# Reading an antibody interface with a Panacea domain protein

The starting design is an antibody Fv that sits across helices and loops of its target, an antitoxin SocA-like Panacea domain-containing protein from Fusobacterium. All structures and outcomes here are computed, with each interface judged by calculation rather than measured.

Target: MFDAVQLAWFILRRCANSGTPISNLQLQKMLYFLQRANLQRENEALFFQNIRAWQFGPVVREVYYTFSVFSSLKIIPEDSDPNPVDIILEPFLLEEIDRRSTQRPWDLVDETHQKGGAWDIIFRDGLGNDKIIPLELIRNDG

Starting design: VH: QVQLVQSGAEVKKPGASVKVSCKAFGYTFTYFAIHWVRQAPGQGLEWVGWINLYSGVTNYAQKFQGRVTMTRDTSISTAYMELSRLRSDDTAVYYCARIGDMIPGFGIWGQGTMVTVSS VL: DIQMTQSPSSVSASVGDRVTIACRASESVDRDLNWYQQRPGKAPQLLIYAASALQSGVPSRFSGSGSGTDFTLTINSLQPEDFATYYCQQGYGDKYTFGGGTKLEIK

Computed backbone of the complex, before any changes:
Amino acid sequence: MFDAVQLAWFILRRCANSGTPISNLQLQKMLYFLQRANLQRENEALFFQNIRAWQFGPVVREVYYTFSVFSSLKIIPEDSDPNPVDIILEPFLLEEIDRRSTQRPWDLVDETHQKGGAWDIIFRDGLGNDKIIPLELIRNDG
Amino acid sequence: QVQLVQSGAEVKKPGASVKVSCKAFGYTFTYFAIHWVRQAPGQGLEWVGWINLYSGVTNYAQKFQGRVTMTRDTSISTAYMELSRLRSDDTAVYYCARIGDMIPGFGIWGQGTMVTVSS
Amino acid sequence: DIQMTQSPSSVSASVGDRVTIACRASESVDRDLNWYQQRPGKAPQLLIYAASALQSGVPSRFSGSGSGTDFTLTINSLQPEDFATYYCQQGYGDKYTFGGGTKLEIK
Repeated sequence: MFDAVQLAWFILRRCANSGTPISNLQLQKMLYFLQRANLQRENEALFFQNIRAWQFGPVVREVYYTFSVFSSLKIIPEDSDPNPVDIILEPFLLEEIDRRSTQRPWDLVDETHQKGGAWDIIFRDGLGNDKIIPLELIRNDG
Repeated sequence: QVQLVQSGAEVKKPGASVKVSCKAFGYTFTYFAIHWVRQAPGQGLEWVGWINLYSGVTNYAQKFQGRVTMTRDTSISTAYMELSRLRSDDTAVYYCARIGDMIPGFGIWGQGTMVTVSS
Repeated sequence: DIQMTQSPSSVSASVGDRVTIACRASESVDRDLNWYQQRPGKAPQLLIYAASALQSGVPSRFSGSGSGTDFTLTINSLQPEDFATYYCQQGYGDKYTFGGGTKLEIK
């Protein structure tokens, strides 16, 4: 299991280097989709931080506050920013990152909002705001 | 509790410079960017630019390139906007603003600073 | 820069009326469109973000709709406190822009 903040820096660097930099909003949805993919394929969590239900979909709070300084802008890491060279991801996770990085940000949000999905079950039109989305719900989503 | 407090009104002559400050309270200063927005009397809102308060990286609206400089002093939680070579059409209220938590709009505004440019 | 065009530039209405304000972007801004209310002598206040989401504390008589290039702000059953100027703003590009504003006046 990785630290989600370190994984976020890896994702941001990969996306920027590929010419498809992403915003904090896209990053949160990316982390959700990667966690789901790893739970479904390997039956293990990819990172140890909790995913919570916010108004615009699943969020990892620790990652949100690391990158909130960018507002809605695309994030391009600088040389002085963390470069987690020890993170090695399986090809299916790299494919997920690359595919998701080209999707419209609000399409990513809409996908996480599917009725009866993991986020929807927990958020309940705001009644479950900031509640943890259990890993079993994430694994069974989609 | 989250608050942005700006410096007082300024009167300047054409050709001078002005530096407006924006002090942040009630949150971790470097977690959010500061945007600057101005409004000439009787006119609409105009985005001037923003500064990443952690890195100091800036992005300015095209019409202000070369005349505006945005800086910060993290030790006193204060952002600055300096506008040089002032013209009479720079007369405006200058606001600083910040986005809300996971809300893409400007939910938090300073009170505004009137800058008057007259000969 | 992405141009934002608001219409009408002003509107006269009575308490209880329904008012619709339009905002058009010169290119798609997806749902990255916000609405602000500004009362005279005050800083703007966020009303609506992400095209249709109401900011905390904003009455339900306000609503927003649209995506891409065409957006509307609707005020149902105007109240005395709603007479103000309204601005749209895109947050999609690397440089933000505001619409020209719509002044809502009491008839």

Numbering runs sequentially along each chain. The heavy chain covers target W54, Y65, S68, V69, S71 and L73. The light chain meets target Q55, F56, S72 and W106, and forms salt bridges with R104 and D110.

## Heavy-chain F32->L and light-chain Y49->W

What happens when a CDR-H1 side chain shrinks and a framework ring grows?

Prediction: The pair is strongly disfavored by the calculation. Heavy-chain F32 normally rests against target S68, while light-chain Y49 hydrogen-bonds to target Q55 and lies against Q55 and F56. No reliable pose emerges, so the cause is uncertain.

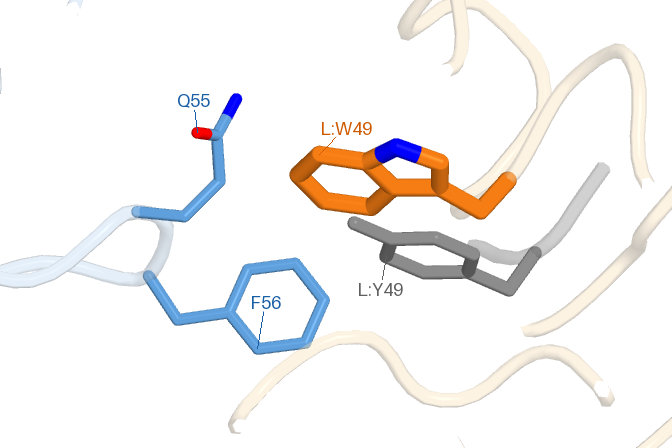
Light-chain Y49->W, with the old side chain gray, the new orange, and target Q55 and F56 blue. In every panel, a dashed line is a polar contact in that particular model; a bond that most other predictions lack is treated as absent in the text.

## Light-chain D30->P and Y96->V

How do nonpolar replacements fare in CDR-L1 and CDR-L3?

Prediction: They are expected to hurt greatly. They remove the carboxylate that pairs with target R104 and the hydroxyl that bonds to target S72. Either loss could matter, but the complex cannot be modelled confidently.

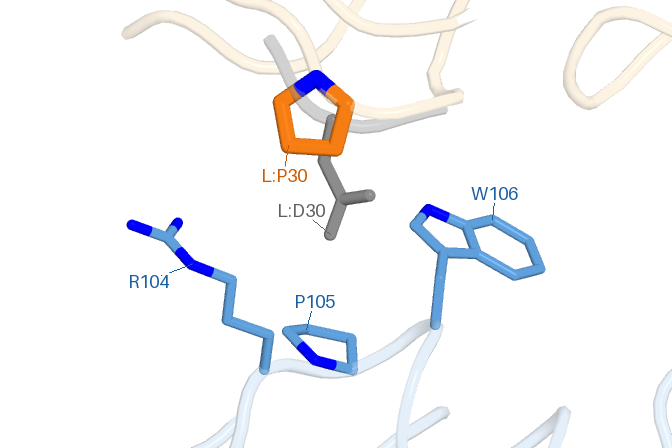
Light-chain D30->P beside target R104, P105 and W106.

## Heavy-chain D101->I and P104->L

What do branched hydrocarbon side chains do in CDR-H3?

Prediction: This variant is far superior by the score and becomes the best design so far. Heavy-chain 101 trades its contact and hydrogen bond with target Y65 for packing against W54. Heavy-chain 104 shifts from grazing target F56 to grazing S72 and W106. Burying hydrocarbon against tryptophan plausibly helps, though neither replacement is isolated.

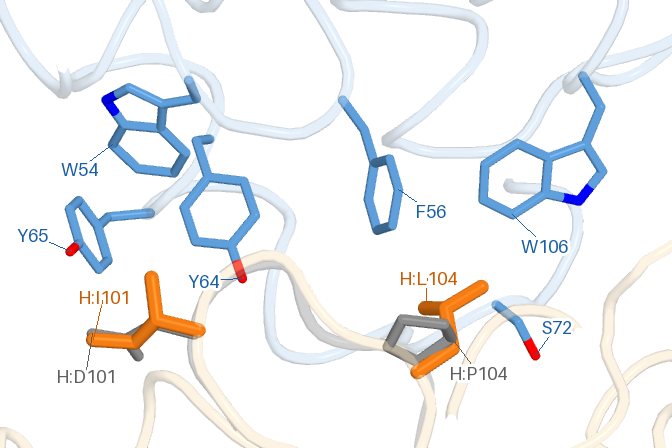
Heavy-chain D101->I and P104->L among target W54, F56, Y65, S72 and W106.

## Heavy-chain Y31->R and light-chain Y96->L

Do these CDR-H1 and CDR-L3 tyrosines matter?

Prediction: Replacing both is predicted to be neutral, and neither replacement is kept. Arginine preserves the packing with target Y65 and the hydrogen bonds to S68 and V69, which use the binder's backbone. Leucine loses the bond to target S72, at no evident net cost.

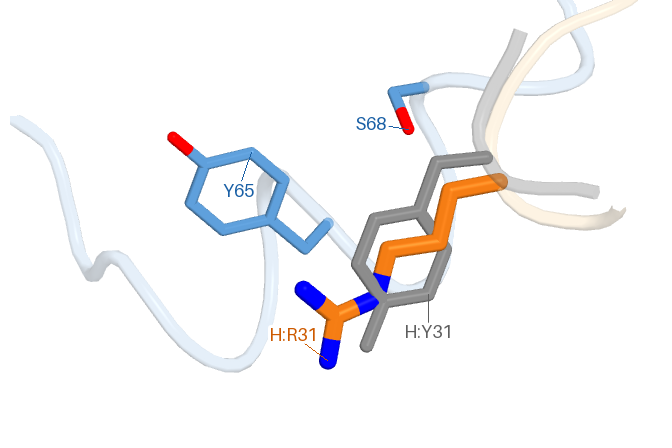
Heavy-chain Y31->R near target Y65 and S68.

## Heavy-chain L53->Y

What does a larger side chain bring to CDR-H2?

Prediction: The variant is inferior by the score. Either residue only brushes target V69. Heavy-chain A33, H35 and W50 gain contacts with target V69, S71 and F70 respectively, so the contacts leave the decline unexplained.

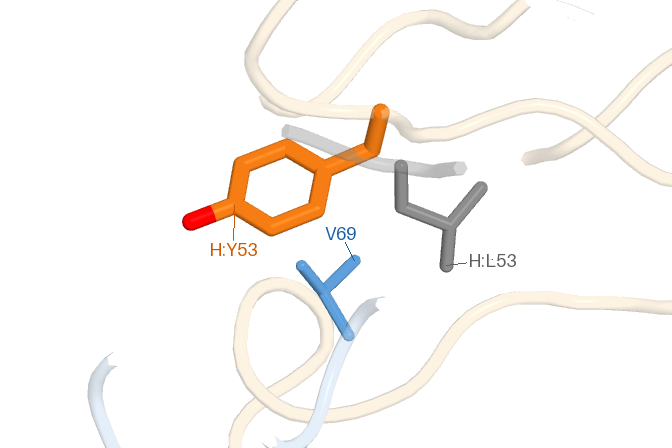
Heavy-chain L53->Y beside target V69.

## Heavy-chain I101->Y and light-chain S28->E

How does a ring in CDR-H3 combine with an acid in CDR-L1?

Prediction: The combination is expected to hurt. Tyrosine leaves target W54 to pack and hydrogen-bond with Y65, and glutamate adds a salt bridge to target R104. More hydrogen bonds appear elsewhere. These polar gains, which require shedding water, may not repay the lost hydrophobic contact.

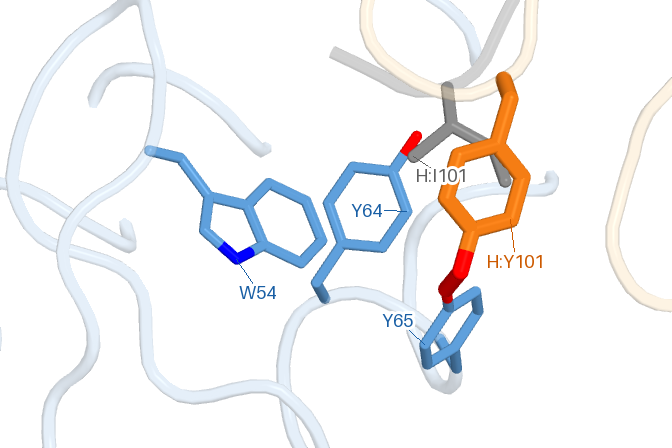
Heavy-chain I101->Y among target W54, Y64 and Y65.

## Light-chain R31->Y and G91->E

What if CDR-L1 loses a positive charge and CDR-L3 gains a negative one?

Prediction: The calculation strongly disfavors this and finds no dependable pose. Arginine's salt bridge to target D110 becomes impossible, and glutamate might crowd the spot where glycine's backbone bonds to target S72.

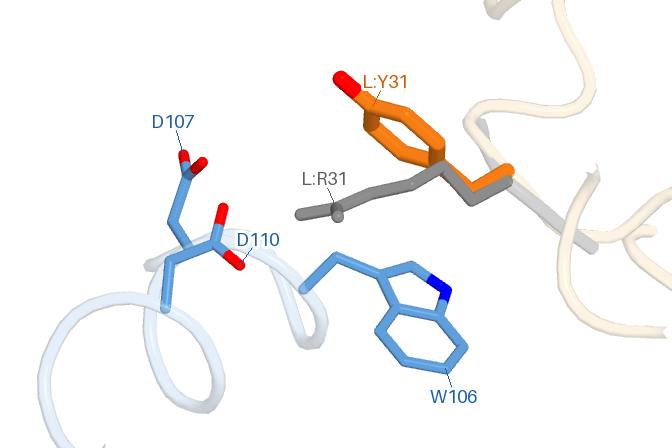
Light-chain R31->Y, overlaid on the earlier pose, near target W106, D107 and D110.

## Heavy-chain M102->T

Does a shorter, polar side chain suit this CDR-H3 position?

Prediction: Threonine is predicted to be deleterious. Methionine lies against target W54 and Q55, and its backbone bonds to target Y64. Threonine merely skims target Q55, F56 and Y64. Although heavy-chain I101 takes over the backbone bond and other contacts form, methionine's nonpolar reach seems hard to replace.

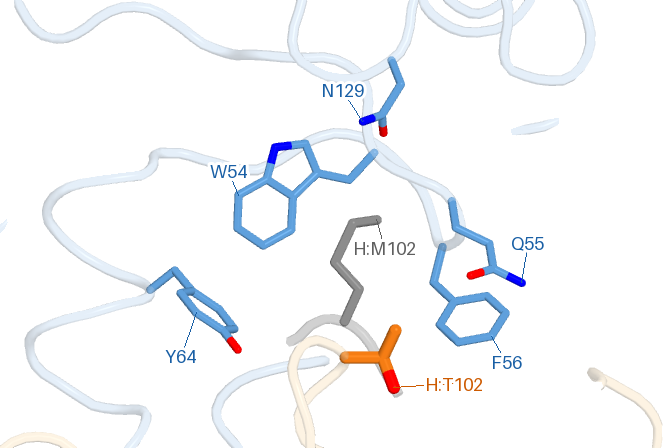
Heavy-chain M102->T among target W54, Q55, F56 and Y64.

## Light-chain G91->S

What follows from giving this CDR-L3 glycine a small side chain?

Prediction: Serine is expected to help and joins the best design so far. The backbone hydrogen bond to target S72 persists, so no new contact explains the gain. Serine may steady the loop by limiting its flexibility.

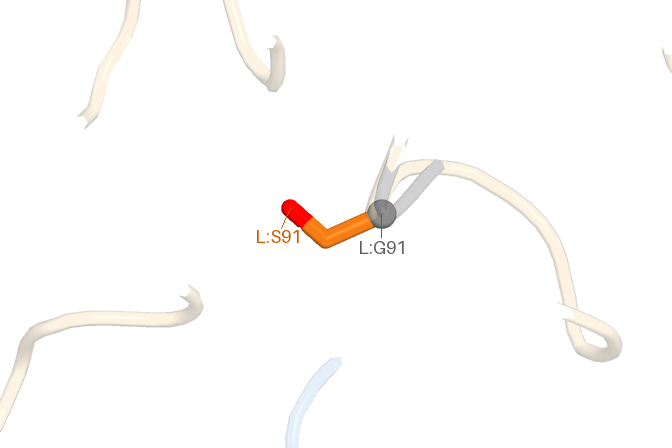
Light-chain G91->S, with no target residue near enough to draw.

## Heavy-chain A33->S and L104->P

What if CDR-H1 gains a hydroxyl while CDR-H3 regains its proline?

Prediction: By the score, this variant is far inferior. Serine adds a hydrogen bond to the backbone of target V69, but proline gives up the packing that leucine now makes with target S71 and S72. That loss is a plausible cause, though serine may contribute.

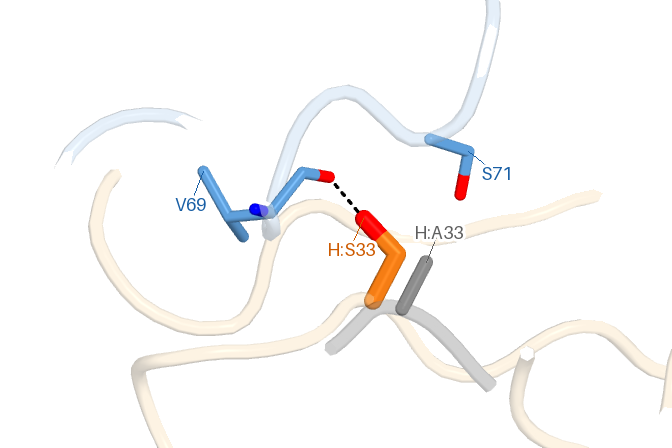
Heavy-chain A33->S near target V69 and S71.

## Light-chain R31->N and A53->F

How do an amide in CDR-L1 and a ring in CDR-L2 fare?

Prediction: Together they are predicted to be highly deleterious, and the pose is uncertain. Asparagine lacks arginine's charge for target D110 and its length for W106. Phenylalanine adds bulk where alanine just reaches target Q55 and F56.

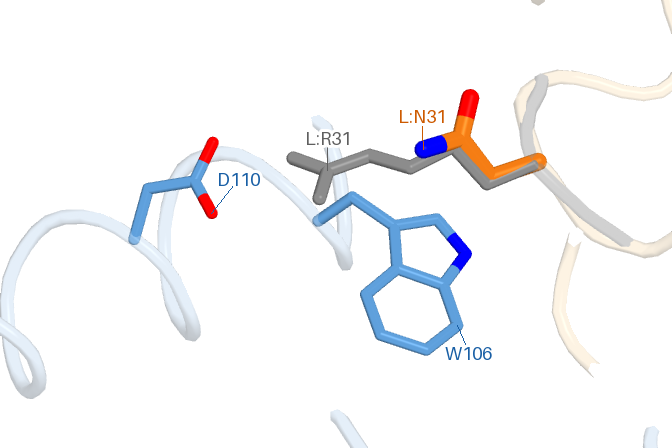
Light-chain R31->N, overlaid on the earlier pose, beside target W106 and D110.

## Heavy-chain Y31->R and light-chain R31->K

What comes of arginine in CDR-H1 and lysine in CDR-L1?

Prediction: The pair is expected to hurt substantially. The heavy-chain position again keeps its contacts. Light-chain lysine stays against target W106 but loses the D110 salt bridge, suggesting that positive charge alone cannot replace arginine's longer, forked side chain.

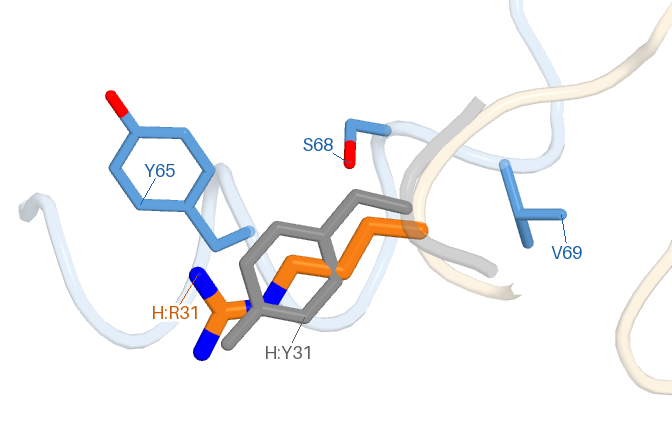
Heavy-chain Y31->R beside target Y65, S68 and V69.

## Light-chain R31->K and D94->E

What happens when CDR-L1 and CDR-L3 change shape but keep their charges?

Prediction: The variant is heavily disfavored by the calculation. The antibody adopts another pose, with lysine against target Y65 instead of W106 and D110. Glutamate pairs with target K131, whereas aspartate grazes L73. The new salt bridge apparently cannot compensate for the rearrangement.

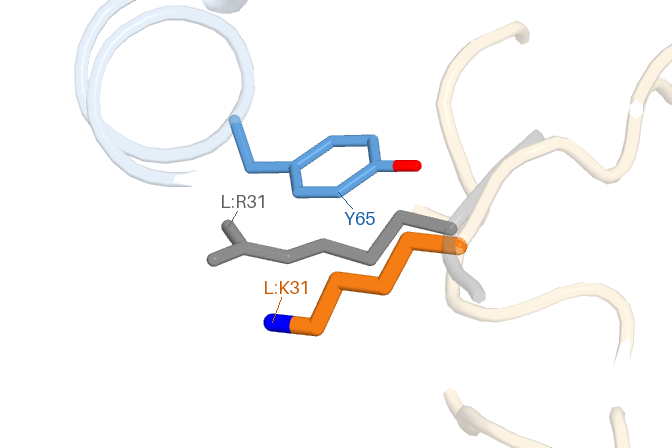
Light-chain R31->K near target Y65, with the old binder overlaid on the new pose.

## Heavy-chain L53->T and Y54->K

How does CDR-H2 respond to more polar side chains?

Prediction: The pair is predicted to be beneficial and enters the best design so far. Both positions only skim target V69 before and after, so contacts offer no explanation. Polar residues may suit this edge of the interface.

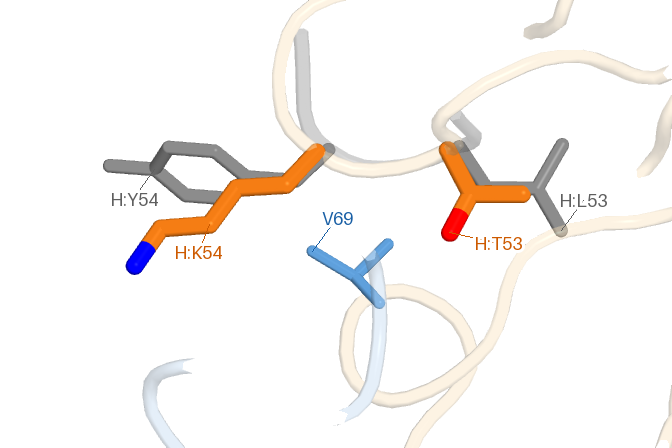
Heavy-chain L53->T and Y54->K beside target V69.

## Light-chain R31->S and A50->K

What if a positive charge moves from CDR-L1 to CDR-L2?

Prediction: The result is far inferior by the score, with no trustworthy pose. Serine cannot form the salt bridge to target D110, and lysine may be too large where alanine nestles against target F56 and W106.

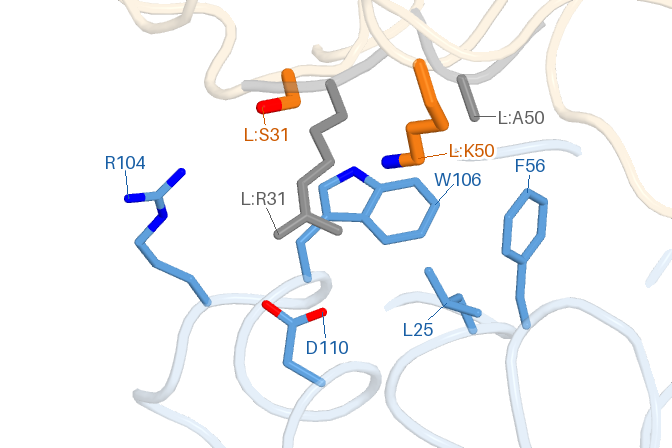
Light-chain A50->K and R31->S among target L25, F56, R104, W106 and D110.

## Light-chain R31->Y

What does this CDR-L1 replacement do alone?

Prediction: It is expected to hurt severely. The pose changes, leaving tyrosine against target Y65 instead of W106 and D110. This isolates the position and suggests that arginine anchors the light chain by combining packing with charge pairing.

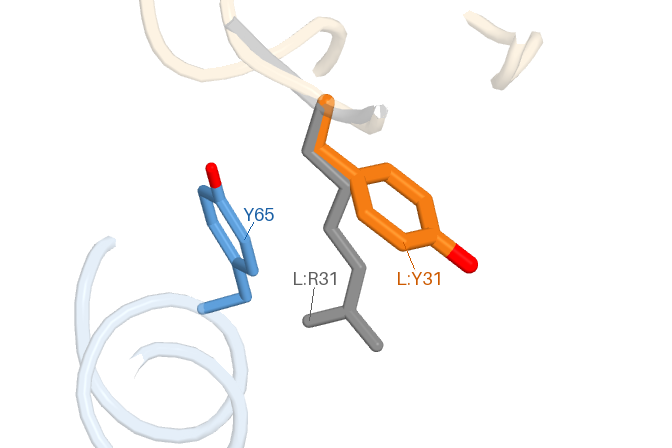
Light-chain R31->Y near target Y65, with the old binder overlaid on the new pose.

## Heavy-chain F32->L

How does leucine compare with phenylalanine in CDR-H1?

Prediction: The calculation strongly disfavors leucine. Both residues rest against target S68, and heavy-chain I101 even gains contact with target Y65, so contacts do not account for the drop. The ring may support the loop's shape.

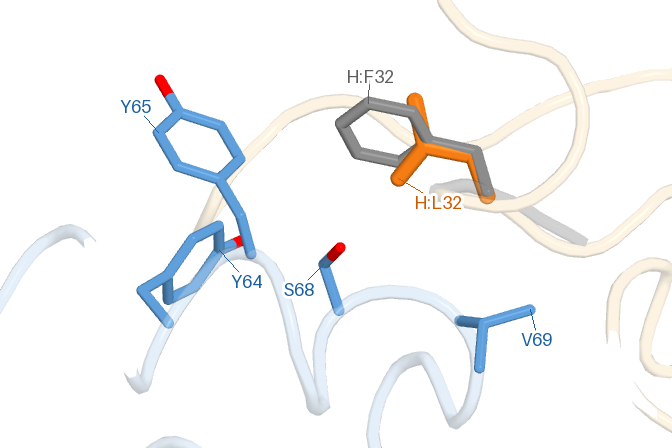
Heavy-chain F32->L among target Y64, Y65, S68 and V69.

## What does this target want from a binder?

The best design overall carries heavy-chain L53->T, Y54->K, D101->I and P104->L with light-chain G91->S. It is far superior to the start by the score, and its interface is confidently predicted.

Final design: VH: QVQLVQSGAEVKKPGASVKVSCKAFGYTFTYFAIHWVRQAPGQGLEWVGWINTKSGVTNYAQKFQGRVTMTRDTSISTAYMELSRLRSDDTAVYYCARIGIMILGFGIWGQGTMVTVSS VL: DIQMTQSPSSVSASVGDRVTIACRASESVDRDLNWYQQRPGKAPQLLIYAASALQSGVPSRFSGSGSGTDFTLTINSLQPEDFATYYCQQSYGDKYTFGGGTKLEIK

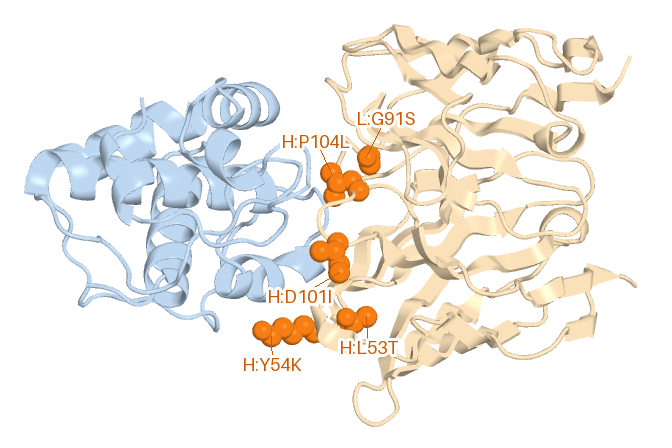
The final complex, with the target pale blue, the binder pale orange and the changed side chains as orange spheres.

The predictions favor a hydrophobic CDR-H3: heavy-chain I101 and M102 against the target's aromatic W54, F56 and Y64, and heavy-chain L104 against target S71 and S72. They also favor phenylalanine at heavy-chain 32, the threonine and lysine pair at heavy-chain 53 and 54, and serine at light-chain 91.

Around target W106, the clearest preference is for light-chain R31, which also pairs with target D110. Acidic D30, aromatic Y49 and small A50 on the light chain appear worth keeping, although each is replaced only alongside another residue.

The predictions argue against replacing light-chain R31, even with lysine, and against threonine at heavy-chain 102 or tyrosine at heavy-chain 53. They also disfavor variants that gain hydrogen bonds or salt bridges while giving up CDR-H3's hydrophobic packing.